The target is an anti-sigma factor antagonist from Leptospiraceae.

Target sequence: MKIKVTTKNDVHIIKIEGPIKAGNEFELGQKIEEYISKGDVPKFIIDLKKVPFINSAGLGMFLNIYKHIDGLKGRMVFTNLNSDIENLMEITKLASIFEIYKTLEEALESFEY

Starting minibinder sequence: MSKKPSKKLTPKQREAKRRADREFEKMLRLIKKVNEDDSPEAIREFVAAVDIYLELLRQVKRN

All structures here are computed, and every statement about binding is a prediction drawn from a modelled interface, not a measurement.

Trial 1 makes the swap F46D in the binder's second helix, where Phe46 rests against the target's Leu63 and Leu94. The swap is predicted to impair binding. The variant has no reliable placement on the target, probably because a short, charged carboxylate is costly to bury beside leucines. The starting design remains the baseline.

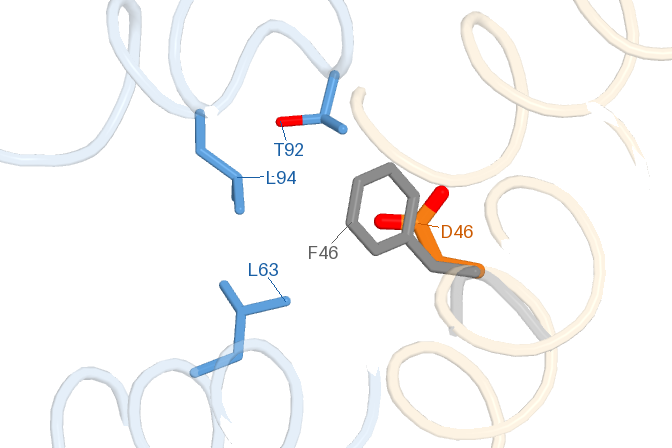
F46D overlaid on the earlier design's pose near Leu63, Thr92 and Leu94, with the old side chain gray, the new one orange and target residues blue. Throughout, dashed lines are the polar contacts of just the one model drawn; the discussion ignores those that don't recur across predictions.

Trial 2 tries F46L, replacing the same ring against the target's Leu63 and Leu94. The predicted effect is negative, and the baseline stands. Again no dependable pose emerges. Leucine is nonpolar, so hydrophobicity alone seems insufficient here, and the ring's size and flat surface may matter.

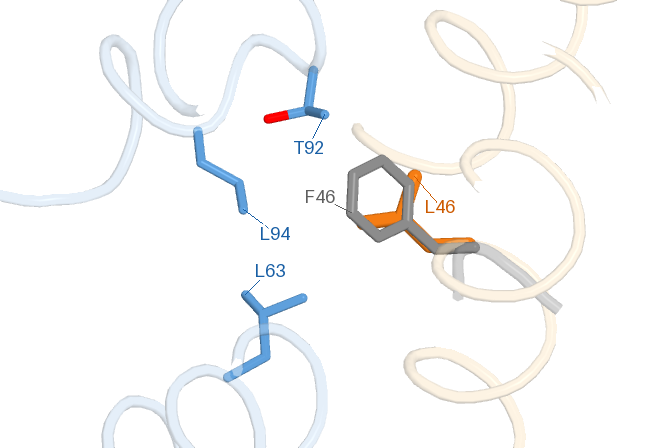
F46L overlaid on the earlier pose, with the target's Leu63, Thr92 and Leu94.

Trial 3, D38Y, changes the loop between the binder's helices, where Asp38 forms a salt bridge with the target's Lys67. This is predicted to diminish binding and is not kept. The variant's position on the target is uncertain. Losing the charge pair could be responsible, as could forcing a bulky ring into the loop.

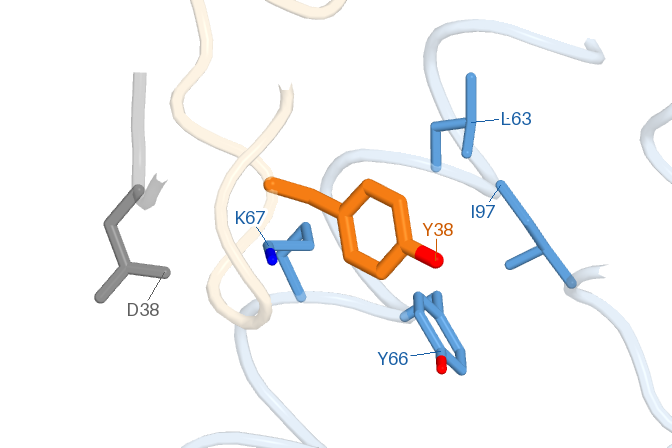
D38Y overlaid on the earlier pose, with the target's Leu63, Tyr66, Lys67 and Ile97.

In trial 4 the swap is V47H, at a second-helix valine that sits against the target's Ser56. It is predicted to impair binding, so Val47 stays. No convincing complex forms in the model. A larger, polar imidazole may fit poorly where the binder lies close to the target's helix.

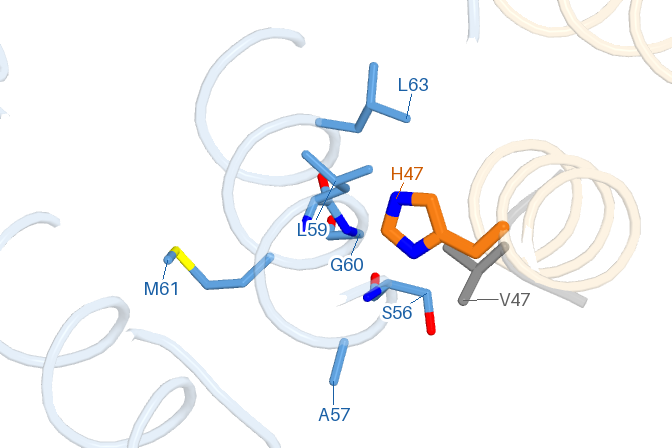
V47H overlaid on the earlier pose, with target residues including Ser56, Ala57 and Gly60.

Trial 5 introduces L54M farther along that helix, where Leu54 touches the target's Leu88 and Ile91. Predicted binding is essentially unchanged, and the baseline keeps leucine. Met54 holds on to Ile91 but loses Leu88. A flexible nonpolar chain of similar size appears to be an adequate substitute.

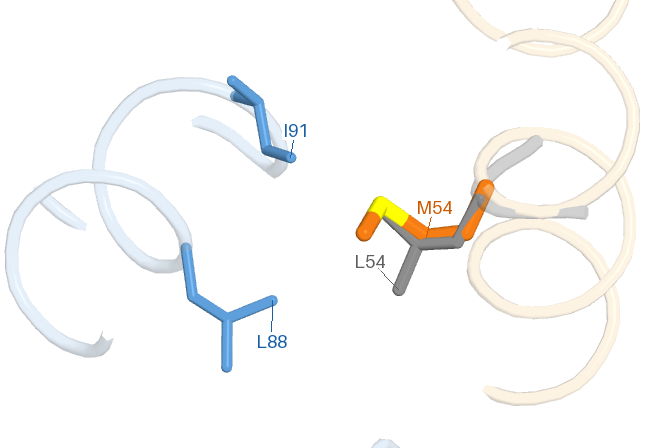
L54M beside the target's Leu88 and Ile91.

Trial 6 makes N35Q in the binder's first helix, where Asn35 only grazes the target's Lys67 and Ile97. The swap is predicted to improve binding and joins the baseline. Gln35 now packs against Ile97, and the binder's Ile31 gains contact with the target's Lys93. The extra methylene plausibly supplies the reach that asparagine lacks, and glutamine also tends to suit helices better.

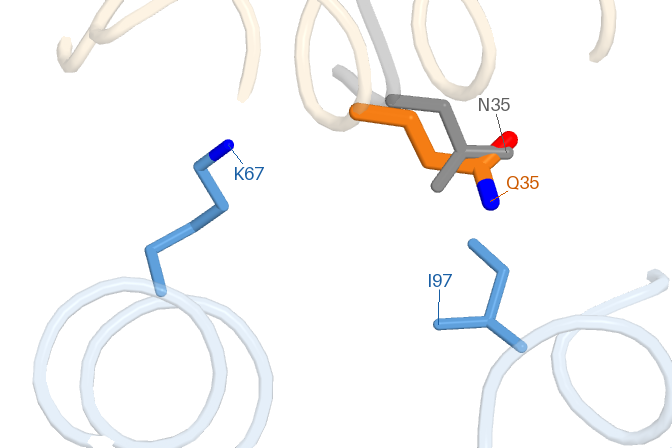
N35Q beside the target's Lys67 and Ile97.

Trial 7 tests I31T, one helical turn away, where Ile31 lies against the target's Lys93 and Ile97. The predicted effect is strongly negative, and the swap is dropped. The variant has no trustworthy pose. Threonine keeps the branched shape but is shorter and carries a hydroxyl, which likely weakens a nonpolar contact.

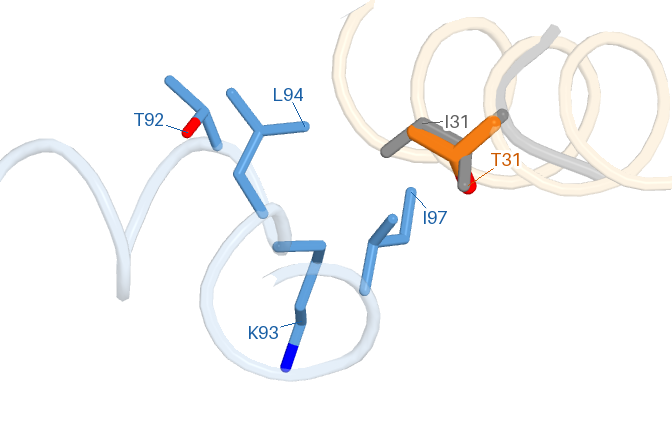
I31T with the target's Thr92, Lys93, Leu94 and Ile97.

Trial 8 is V50S, at a second-helix valine in contact with the target's Thr92. It is predicted to diminish binding sharply, so the baseline holds. The model cannot place this variant with any certainty. Serine could in principle hydrogen-bond to threonine, but the result suggests that valine's compact nonpolar surface matters more.

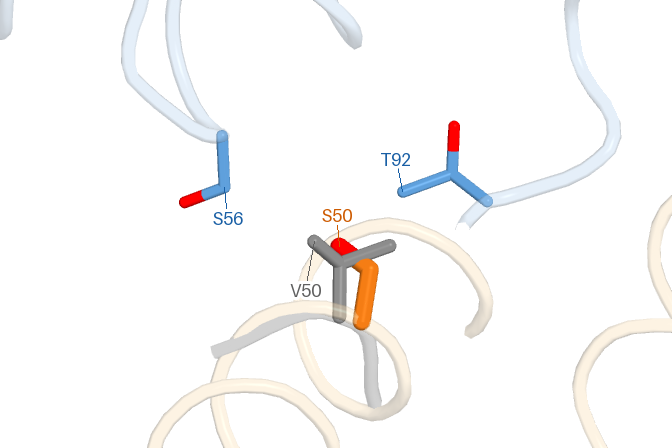
V50S overlaid on the earlier pose, with the target's Ser56 and Thr92.

Trial 9 makes F46T, at the ring that lies on the target's Leu63 and Leu94. The swap is predicted to impair binding severely and is set aside. Once more the pose is unresolved. Charged, aliphatic and small polar replacements have all fared poorly, which points to a need for a large hydrophobic side chain here.

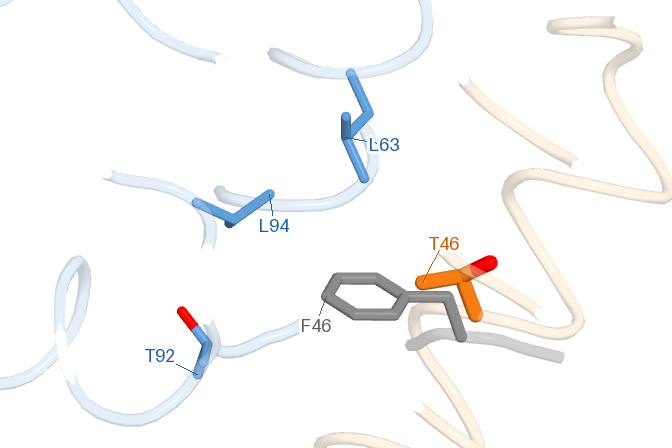
F46T overlaid on the earlier pose, with the target's Leu63, Thr92 and Leu94.

Trial 10 applies F24L in the first helix, where Phe24 leans on Lys93 in a loop of the target. The predicted effect is positive, and Leu24 enters the baseline. Leucine touches the same lysine, so the contacts do not explain the gain. A smaller, nonaromatic side chain may simply settle more easily there.

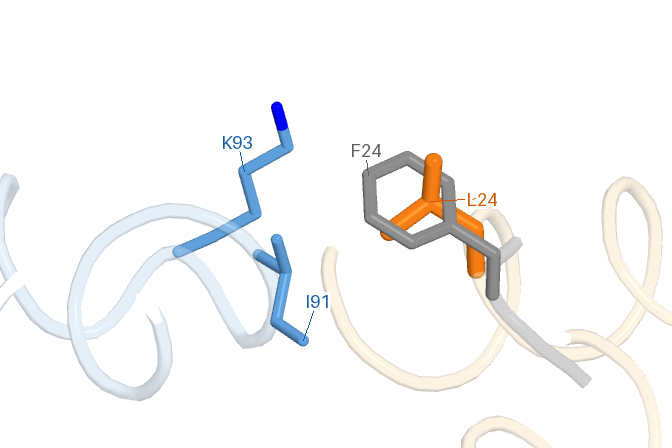
F24L beside the target's Ile91 and Lys93.

Trial 11 follows with L24E, replacing the leucine now resting on the target's Lys93. The predicted effect is about neutral, and Leu24 stays. Glu24 keeps the packing and adds a salt bridge to Lys93. The cost of stripping water from the charges may cancel what the pair contributes.

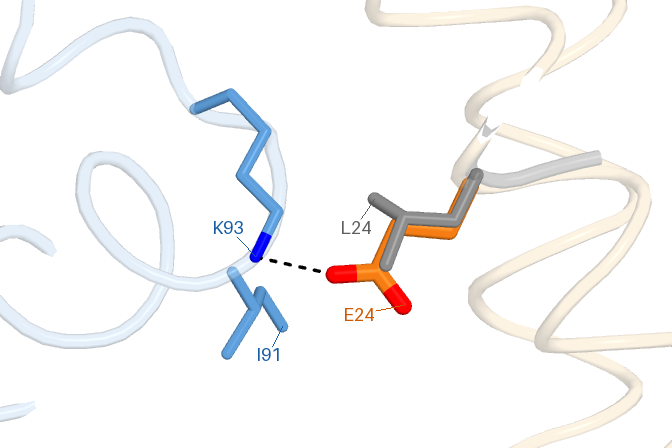
L24E beside the target's Ile91 and Lys93.

Trial 12 combines M1Q, I31L and D37E. The binder's Met1 has no lasting contact with the target, Ile31 touches the target's Lys93 and Ile97, and Asp37, in the connecting loop, makes a backbone hydrogen bond with Lys67. The set is predicted to boost binding, and all three swaps enter the baseline. Gln1 remains free, Leu31 keeps the same partners, and Glu37 only brushes Lys67, while the binder's Gln35 gains a backbone hydrogen bond with that lysine. Leucine's shape or a shift around the loop might help, but no single swap can be credited.

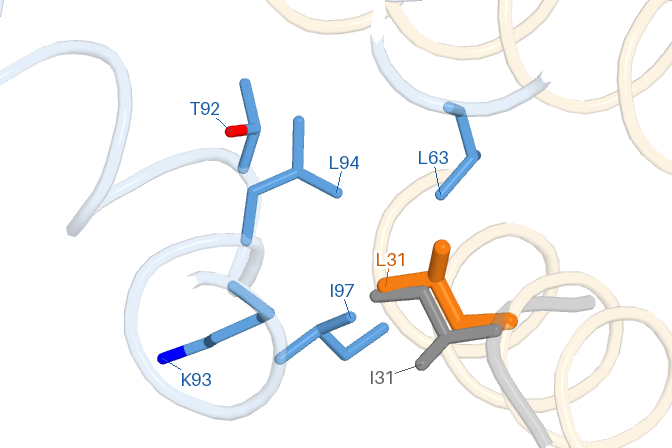
I31L with the target's Leu63, Thr92, Lys93, Leu94 and Ile97.

Trial 13 combines L28W, L31W and E37D. The binder's Leu28 and Leu31 both meet the target's Lys93, Leu31 also meets Ile97, and Glu37 skims Lys67. Together the swaps are predicted to impair binding greatly, and none is kept. No well-defined pose is found. Tryptophans on neighboring turns may overcrowd the interface, though their effects cannot be separated from each other or from the return to Asp37.

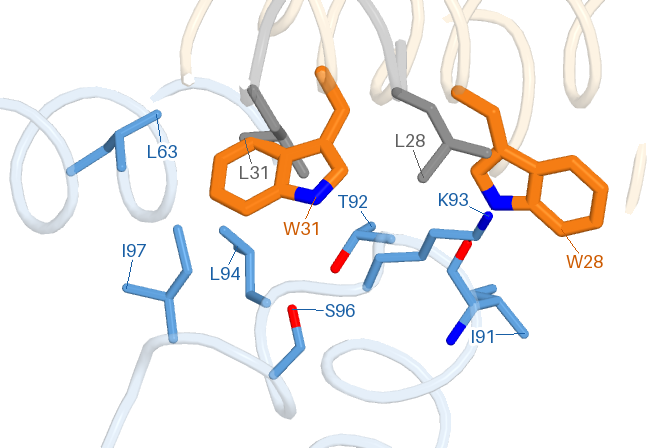
L28W and L31W with target residues including Lys93, Leu94 and Ile97.

Trial 14 makes V34A in the first helix. In the baseline, Val34 packs against the target's Leu63 and Lys67 and has a backbone hydrogen bond with Lys67. The predicted effect is strongly negative, so valine stays. Ala34 keeps only the hydrogen bond. Elsewhere, the binder's Leu24 loses the target's Lys93 and the binder's Ile43 loses Leu63, although Glu37 gains a backbone hydrogen bond with Lys67. Valine's methyl groups seem to help seat the wider interface, and the added bond does not make up for them.

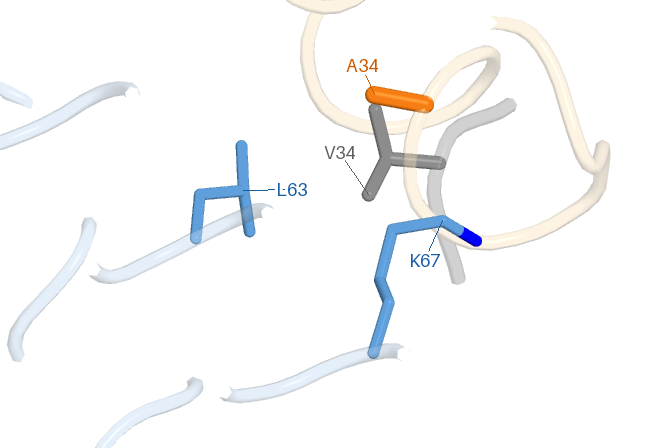
V34A beside the target's Leu63 and Lys67.

Trial 15 tries L31V, at the leucine spanning the target's Lys93 and Ile97. It is predicted to diminish binding and is not carried forward. Val31 retains Ile97 but loses Lys93, the binder's Leu54 loses the target's Leu88, and Glu37 again picks up a backbone hydrogen bond with Lys67. Like threonine, valine is probably too short for this site.

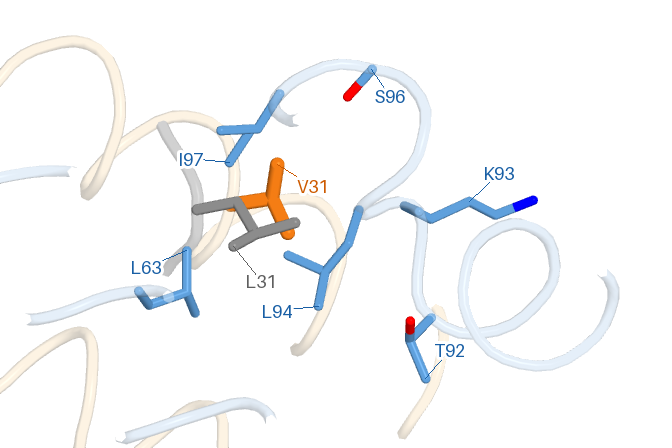
L31V with target residues including Lys93, Leu94 and Ile97.

Trial 16 places S2L near the binder's N-terminus, where Ser2 has no persistent contact with the target. Predicted binding stays about level, and the baseline keeps serine. Leu2 finds no steady partner either, presumably because this end lies away from the interface.

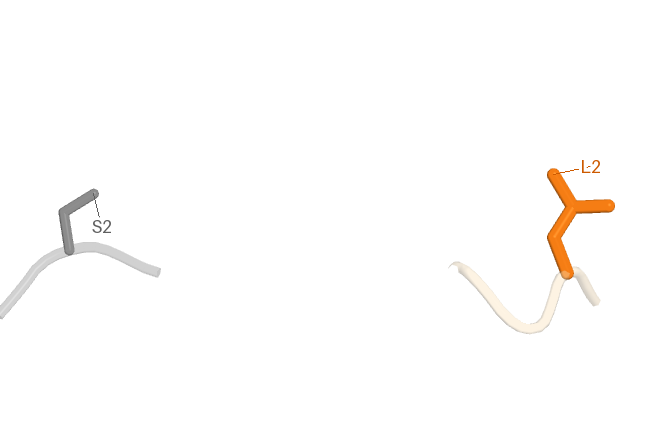
S2L with the old binder overlaid on the new pose and no target residue near enough to be drawn.

Trial 17 makes V50Q, where the baseline's Val50 touches the target's Ser56 and Thr92. The swap is predicted to impair binding substantially and is discarded. Gln50 touches the same residues, so the contacts alone do not account for the loss. With serine also faring badly, the likely reading is that this spot disfavors polar groups, whether short or long.

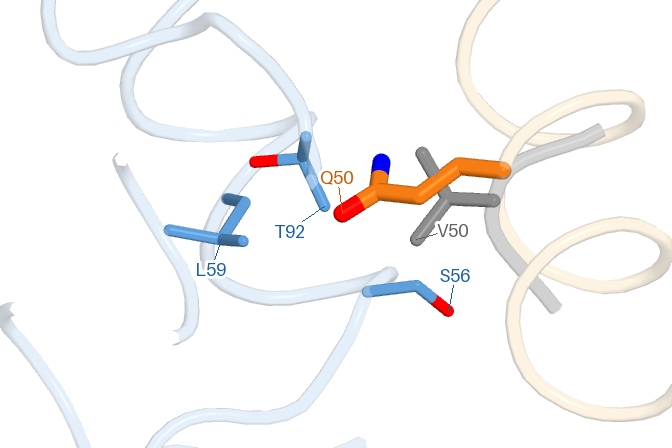
V50Q with the target's Ser56, Leu59 and Thr92.

The best design is the baseline reached in trial 12, carrying M1Q, F24L, I31L, N35Q and D37E. It is predicted to bind far better than the start, and its interface is modelled with confidence.

Final sequence: QSKKPSKKLTPKQREAKRRADRELEKMLRLLKKVQEEDSPEAIREFVAAVDIYLELLRQVKRN

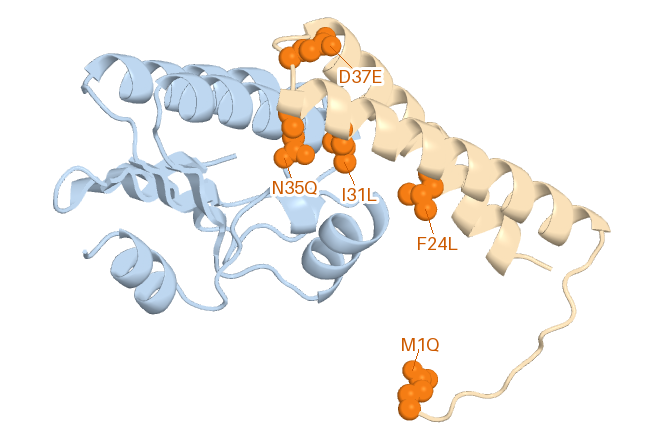
The whole final complex, with the target pale blue, the binder pale orange and the side chains that differ from the start as orange spheres.

Against this target, the predictions favor a closely fitted, mostly nonpolar face formed by two helices. On the binder's second helix, they favor the large ring of Phe46 against the target's Leu63 and Leu94, and compact valines at 47 and 50 against Ser56, with Val50 also covering Thr92. Position 54 accepts leucine or methionine beside Ile91. The binder's Ile43 lies over Gly60, Leu63 and Asn64, Asp51 hydrogen-bonds to Ser56, and Met27 on the first helix meets Thr92, though these three are untested.

On the first helix, the predictions favor leucine or isoleucine at 31 to span the target's Lys93 and Ile97, valine at 34 against Leu63 and Lys67, and glutamine at 35 to reach Ile97. Near Lys93, leucine is retained at 28, and position 24 does better with leucine than phenylalanine, with glutamate about equal to leucine. In the loop, Asp38 is preferred to tyrosine, although its salt bridge is not among the final design's contacts.

The predictions argue against smaller side chains at binder positions 31, 34 and 46, polar ones at 50, histidine at 47 and, less certainly, paired tryptophans at 28 and 31. They show no gain from a salt bridge at 24 or a hydrophobic residue at 2.